# Reading a nanobody's interface with KhpA

An aspartate ends the target chain, forming the tip of an acidic tail. The target is the RNA-binding protein KhpA from Actinomycetota, and the site also takes in acidic strands and neighbouring helices. The binder is a 116-residue nanobody. All structures here are computer models, and the binding effects are predicted from them rather than measured.

Target sequence: MSDAQTANATLAPTASSVLTHIVKSIVDTPDAVKIESIEDEGKIILEVRVAEGDLGRVIGRRGRTAQSIRAVVRAAASRDNAEVDVDFLDD

Starting nanobody: QLQLVESGGGLVQAGGSMRLSCAASGSLFRGRMGWHRQAPGKQRELVAAISRRRITYDDSVKGRFTISRDNTKNTVYLQMNSLKVEDTAVYYCARIVVDPDFRNYWGQGTQVTVSS

Predicted complex (target, then binder):
Amino acid sequence: MSDAQTANATLAPTASSVLTHIVKSIVDTPDAVKIESIEDEGKIILEVRVAEGDLGRVIGRRGRTAQSIRAVVRAAASRDNAEVDVDFLDD
Amino acid sequence: QLQLVESGGGLVQAGGSMRLSCAASGSLFRGRMGWHRQAPGKQRELVAAISRRRITYDDSVKGRFTISRDNTKNTVYLQMNSLKVEDTAVYYCARIVVDPDFRNYWGQGTQVTVSS
Repeated sequence: MSDAQTANATLAPTASSVLTHIVKSIVDTPDAVKIESIEDEGKIILEVRVAEGDLGRVIGRRGRTAQSIRAVVRAAASRDNAEVDVDFLDD
Repeated sequence: QLQLVESGGGLVQAGGSMRLSCAASGSLFRGRMGWHRQAPGKQRELVAAISRRRITYDDSVKGRFTISRDNTKNTVYLQMNSLKVEDTAVYYCARIVVDPDFRNYWGQGTQVTVSS
């Protein structure tokens, strides 16, 4: 067994992997998808950047797509023992 | 706690200048930041916004107002020059999002009053 699970693991790795997969599946330009994690007061924030024109796809009408993505990602974060938020950046 | 704190408002004569400051928590500062204003009896309107890649201004303030940021202090500024009586409003610093679940964070507001 690897010791990676007990050492300096990537912030919320399961949640980040799930988020990356979903967003790349939705957008027109998957290669422009960038996800970064930061920690703020005990919560992990997964920052999502997409190509211009793709932000509307990941947000969806009335934010419904974003809401669904967050639900799935938060569920995945339980495997990371992490509280996460997803921030779709308007860059 | 995620916070936005405005400062710098007050009373100023028409033609004068004023600088507003907004200190932001680091995670808020990484997103798109903006200044909004609300005059009596009017809806709150965006005045200026700044992100990593771009700056935008409302047409009514172009050439007179400048938004900027200091990444070392996590602070956004609004430099207001050539102030007019119609610039009188409560000015709010905000973290701007398009996503309803990650709502805009607002400061408490700072009053700017421009006298003729």

Numbering runs sequentially along each chain, not by an antibody scheme. Every swap is in the nanobody, and each mutant is compared with the working design, the best one so far.

## The polar contacts of the three binding loops

Does Arg52Ala/Arg54Tyr make the nanobody a weaker binder of KhpA?

Result: Yes, it is predicted to be weaker. In the starting design, CDR2 residues Arg52 and Arg54 form salt bridges with target Asp91 and Asp90, respectively. Neither replacement is charged, which probably suits the acidic tail less well. The mutant cannot be placed reliably, so its contacts are unknown.

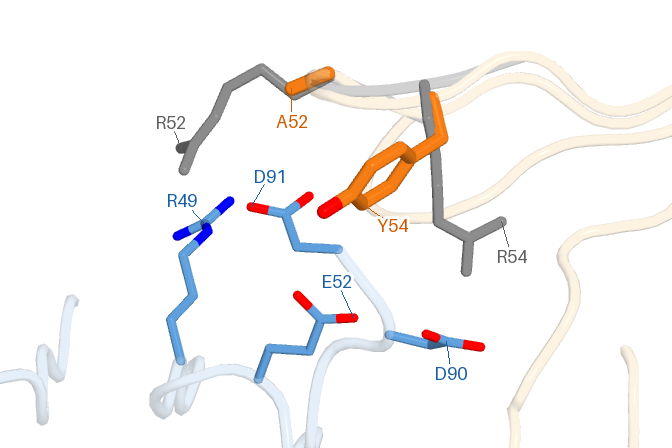
Arg52Ala/Arg54Tyr overlaid on the earlier pose, with old side chains gray, new ones orange, and target Arg49, Glu52, Asp90 and Asp91 blue. In every panel, a dashed line is a polar contact in that particular model; the discussion ignores those that don't recur across predictions.

Does Arg30Tyr/Asp99Glu improve or worsen binding?

Result: It worsens predicted binding. Arg30 in CDR1 pairs with target Glu36 and Glu47, and Asp99 in CDR3 with target Arg70. Tyrosine drops a charge, while glutamate keeps one but lengthens its reach. The new pose is uncertain, and either swap could be responsible.

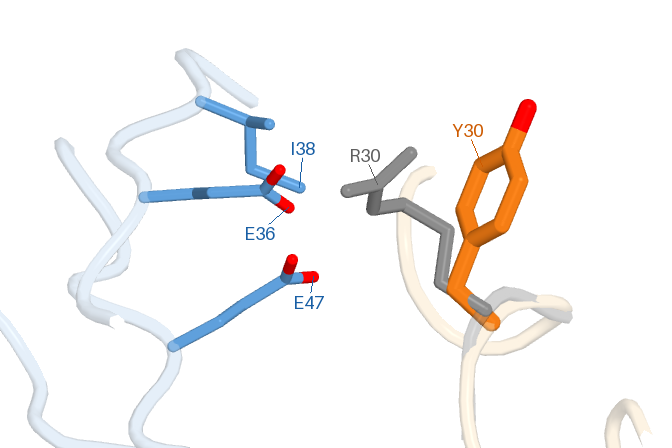
Arg30Tyr overlaid on the earlier pose, near target Glu36, Ile38 and Glu47.

Is Arg52Asn/Arg54Asn better, worse or the same as the working design?

Result: Worse, by prediction. Asparagine can form hydrogen bonds but cannot replace the arginines' salt bridges to the target's tail. No dependable pose emerges, though the outcome suggests that polarity alone is insufficient.

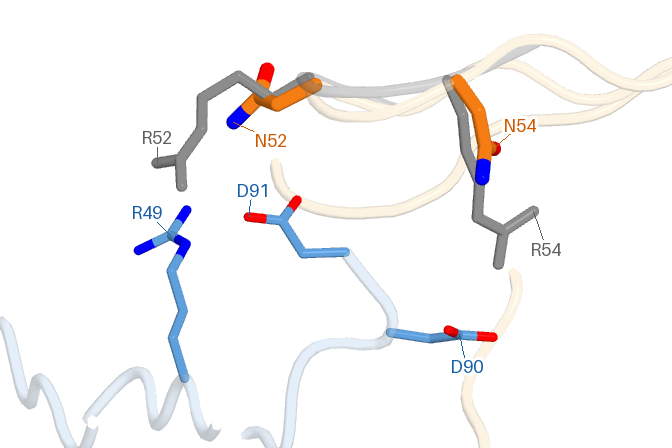
Arg52Asn/Arg54Asn overlaid on the earlier pose, near target Arg49, Asp90 and Asp91.

What does Arg95Ile/Val97Ile do to the strength of the complex?

Result: It weakens the modelled complex. Arg95 pairs with target Asp87, whereas Val97 has no steady partner. Losing the charge pair is a plausible cause, but the swaps come together and the mutant's placement is unresolved.

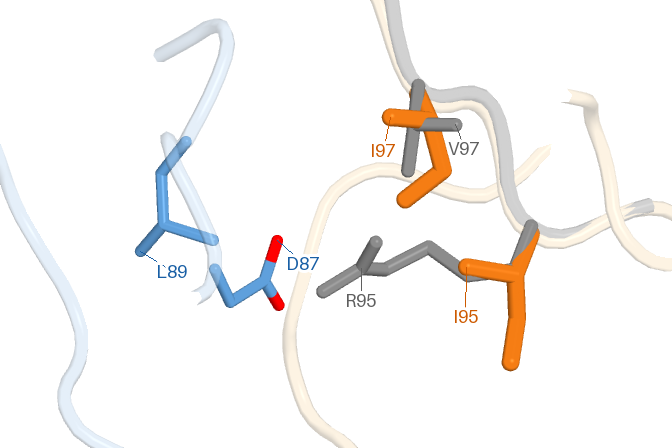
Arg95Ile/Val97Ile overlaid on the earlier pose, near target Asp87 and Leu89.

Is Arg52Phe/Asp99Gly likely to harm binding?

Result: Yes, harm is predicted. The swaps remove the charges that meet target Asp91 and Arg70, and glycine may also loosen CDR3. The model offers no trustworthy view of the new contacts.

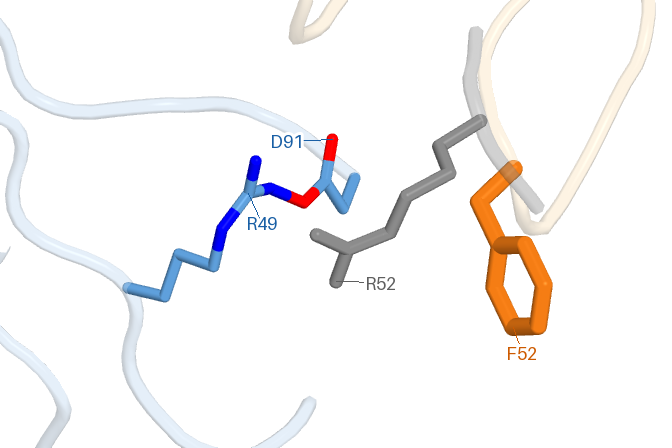
Arg52Phe beside target Arg49 and Asp91.

How does Ser27Asn/Arg54Leu look for binding?

Result: Poor; predicted binding deteriorates. Ser27 hydrogen-bonds to target Asp40, and the larger asparagine may fit less well. Leucine cannot keep the salt bridge from Arg54 to target Asp90. Without a settled pose, both explanations are tentative.

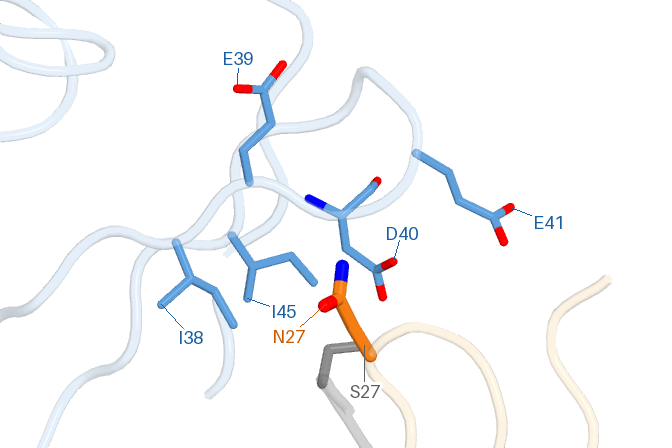
Ser27Asn overlaid on the earlier pose, near target Ile38, Asp40 and Glu41.

Does Arg52Tyr/Asp99Val make the nanobody a weaker binder?

Result: Yes, weaker binding is expected. Tyrosine and valine offer bulk but no charge to target Asp91 and Arg70. That mismatch may explain the loss, although the mutant's position is unclear.

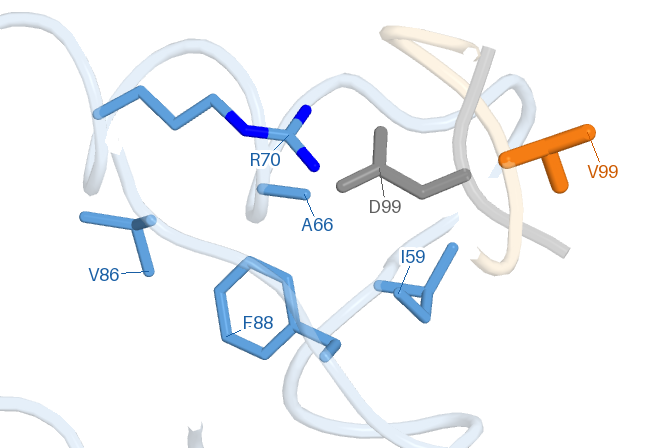
Asp99Val among target Ile59, Ala66, Arg70, Val86 and Phe88.

Does Ser27Val/Arg95Leu improve or worsen binding?

Result: It worsens computed binding. Nonpolar side chains can supply neither the hydrogen bond from Ser27 to target Asp40 nor the salt bridge from Arg95 to target Asp87. No reliable pose shows what they do instead. The starting nanobody remains the working design.

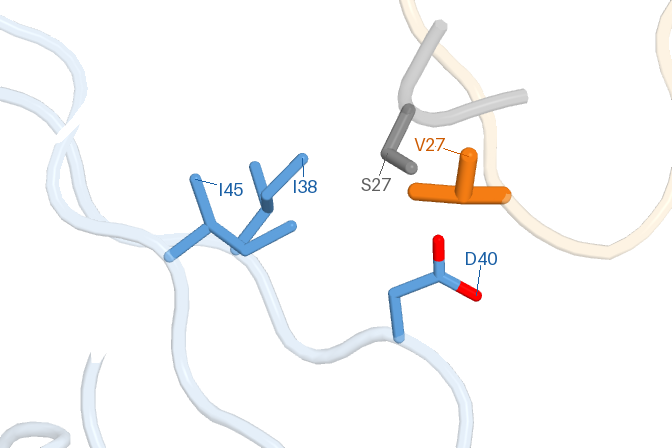
Ser27Val overlaid on the earlier pose, near target Ile38, Asp40 and Ile45.

## CDR3, where helix meets strand

Is Asp101Gly/Phe102Tyr better, worse or the same as the working design?

Result: Better in the prediction, so both swaps are kept. Asp101 pairs with target Arg70, which glycine only grazes. The ring at position 102 keeps target Asp85 and Asp87 but trades Arg70 for Val86. Tyrosine may suit this polar strand better, and Asp101 may be dispensable because the nanobody's Asp99 also pairs with Arg70. Neither swap is tested alone.

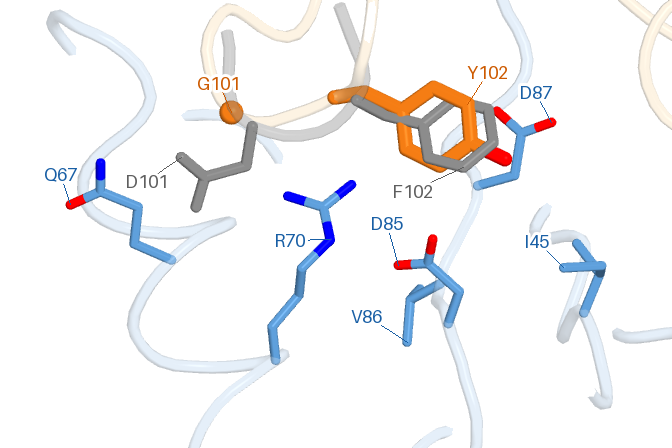
Asp101Gly/Phe102Tyr with target Arg70, Asp85, Val86 and Asp87.

What does Thr56Asn/Asp99Thr do to the strength of the complex?

Result: It is predicted to weaken it. Position 56 has no steady contact before or after. Thr99 loses the salt bridge to target Arg70 and only brushes Ile59, while the nanobody's Tyr102 shifts from target Val86 and Asp87 to Arg70. The contacts point to position 99 as the likelier cause.

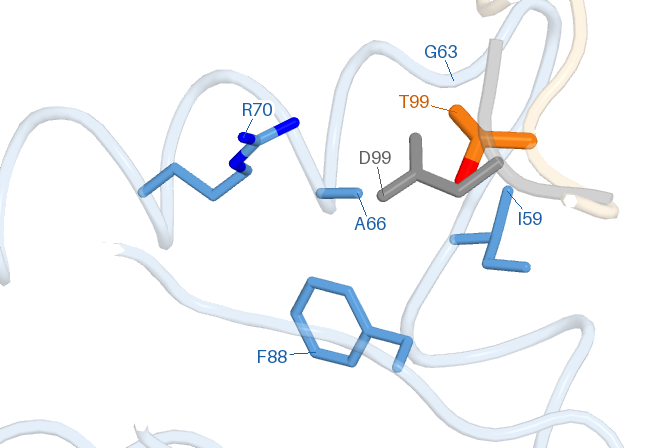
Asp99Thr near target Ile59, Gly63, Ala66, Arg70 and Phe88.

Is Val97Ser/Val98Ala likely to harm binding?

Result: No, a large benefit is predicted, and this becomes the working design. Neither residue at 97 steadily touches KhpA. Ala98 keeps contact with target Asp90 but gives up Leu55 and Ile59. Elsewhere in the nanobody, Arg32 gains a backbone-to-backbone hydrogen bond with target Asp90, Leu2 settles against target Ile38, and Arg30 stops packing against target Glu47. Smaller side chains may let the nanobody seat better, since the local contacts alone do not explain the gain.

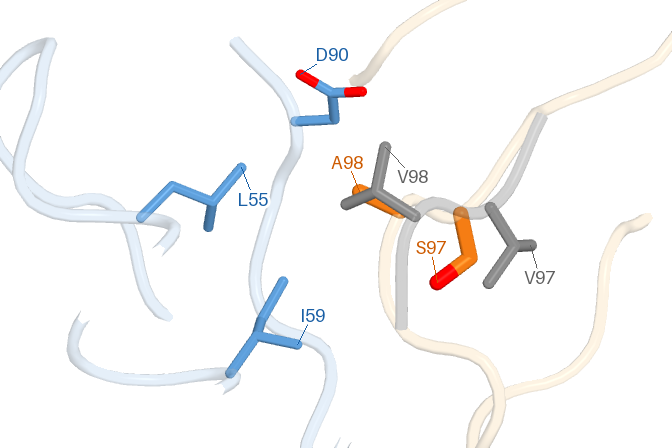
Val97Ser/Val98Ala with target Leu55, Ile59 and Asp90.

How does Arg54Ser/Ala98Pro look for binding?

Result: Promising; predicted binding improves, and both swaps carry forward. Arg54 no longer has a steady partner in the working design, and serine finds none. Pro98 keeps target Asp90 and reaches the nonpolar Leu55, perhaps also stiffening the loop. The nanobody's Ser27 gains a hydrogen bond to target Glu47, and its Arg53 one to the backbone of target Asp91. Its Arg52 also escapes the like charge of target Arg49, so the benefit may have several sources.

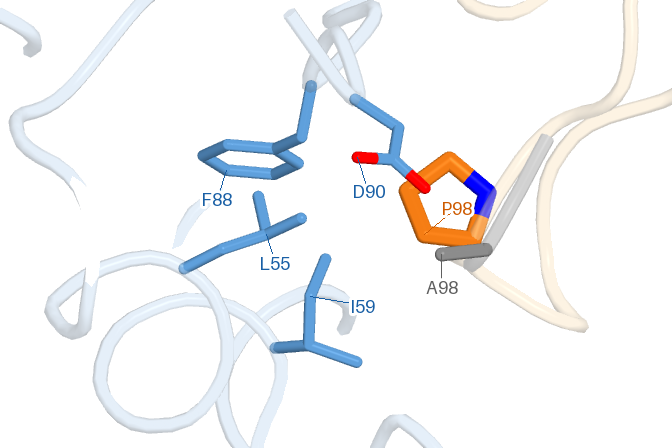
Ala98Pro among target Leu55, Ile59, Phe88 and Asp90.

## CDR1, CDR2 and the acidic tail

Does Ser27Ile/Arg52Ser make the nanobody a weaker binder?

Result: Yes, weaker in the model. Position 27 trades its hydrogen bond with target Glu47 for packing against Ile38. Ser52 hydrogen-bonds to the backbone of target Asp91 in place of a salt bridge, and the nanobody's Arg53 loses its own bond to that backbone. The new contacts apparently fail to compensate.

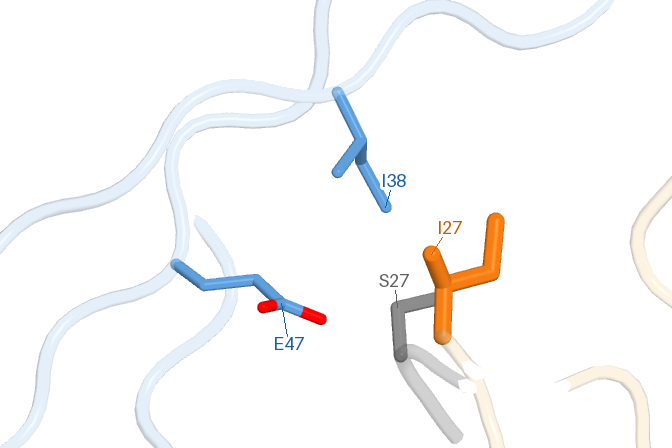
Ser27Ile beside target Ile38 and Glu47.

Does Gly31Pro/Arg53Leu improve or worsen binding?

Result: Neither; the prediction is about neutral, and the working design stays. Leu53 gives up the arginine's contacts with target Val50, Glu52 and Asp91. The nanobody also loses the hold of Arg32 on target Asp90 and the salt bridge from Arg52. However, Pro31 rests against target Asp90 and Asp91, where glycine hardly reaches, and its neighbour Arg30 engages target Leu89 and Asp90. One grip on the tail seems to replace another.

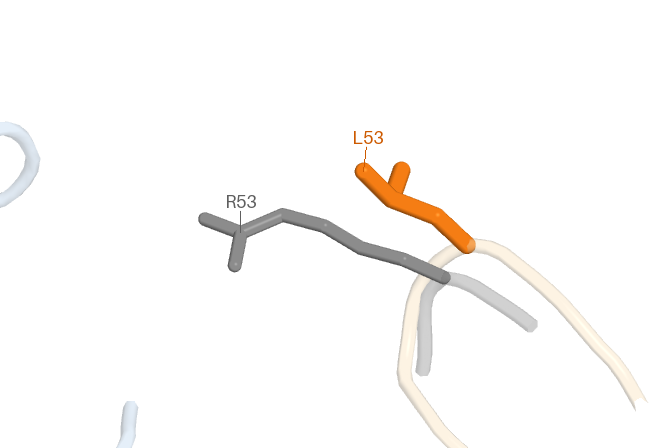
Arg53Leu with the earlier nanobody overlaid on the new pose, and no target residue near enough to draw.

## The target's last strand and tail

Is Asp99Thr/Tyr102Phe better, worse or the same as the working design?

Result: Worse, as computed. Thr99 hydrogen-bonds to target Asp87 and the Phe88 backbone, and touches Arg70 without a salt bridge. Phe102 keeps the ring's strand contacts and adds target Ile45. Elsewhere, target Glu47 exchanges the nanobody's Ser27 for its Arg95. The added contacts may not make up for the missing charge at 99.

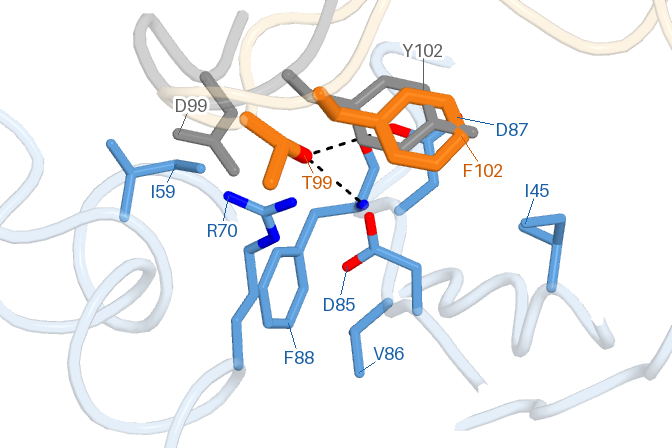
Asp99Thr/Tyr102Phe with target Ile45, Arg70, Asp85, Asp87 and Phe88.

What does Arg52Lys/Arg103Tyr do to the strength of the complex?

Result: It weakens the predicted complex. Lys52 stays positive and touches target Asp91, yet forms no salt bridge. Position 103 is marginal either way, skimming target Asp40 before and Asp85 after. Arginine's broader charged group may suit the tail better, though losing a positive charge at 103 could also matter on this acidic surface.

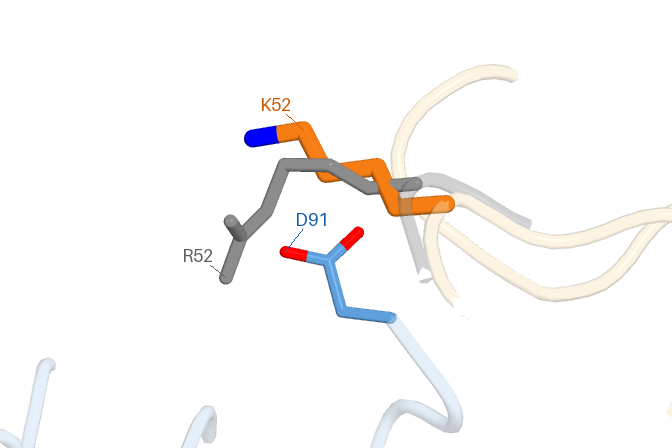
Arg52Lys beside target Asp91.

## The whole interface

The best design is the Arg54Ser/Ala98Pro mutant. Relative to the start it carries Arg54Ser/Val97Ser/Val98Pro/Asp101Gly/Phe102Tyr, and it is predicted to bind far better, with a confidently modelled interface.

Final nanobody: QLQLVESGGGLVQAGGSMRLSCAASGSLFRGRMGWHRQAPGKQRELVAAISRRSITYDDSVKGRFTISRDNTKNTVYLQMNSLKVEDTAVYYCARISPDPGYRNYWGQGTQVTVSS

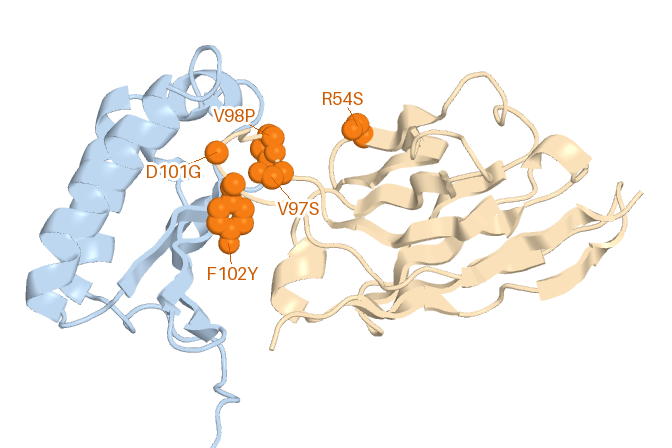
The final complex, with KhpA pale blue, the nanobody pale orange, and side chains that differ from the start as orange spheres.

The predictions favor arginines facing KhpA's acidic residues: nanobody Arg30 at target Glu36 and Glu47, Arg52 at target Asp91, and Arg95 at target Asp87. The charges reverse at target Arg70, which is best matched by Asp99. Nanobody Arg32 and Arg53 add hydrogen bonds to the tail's backbone, although another arrangement there fares about as well.

They also favor serine at nanobody position 27, compact residues such as serine and proline at 97 and 98, and glycine at 101 beside a tyrosine lying along the target's strand. Because the swaps come in pairs, these single-position preferences are inferences. The changes to avoid are replacements of Ser27, Arg30, Arg95 and especially Arg52 or Asp99, where every mutant is predicted to bind worse, even those that keep the charge at that position.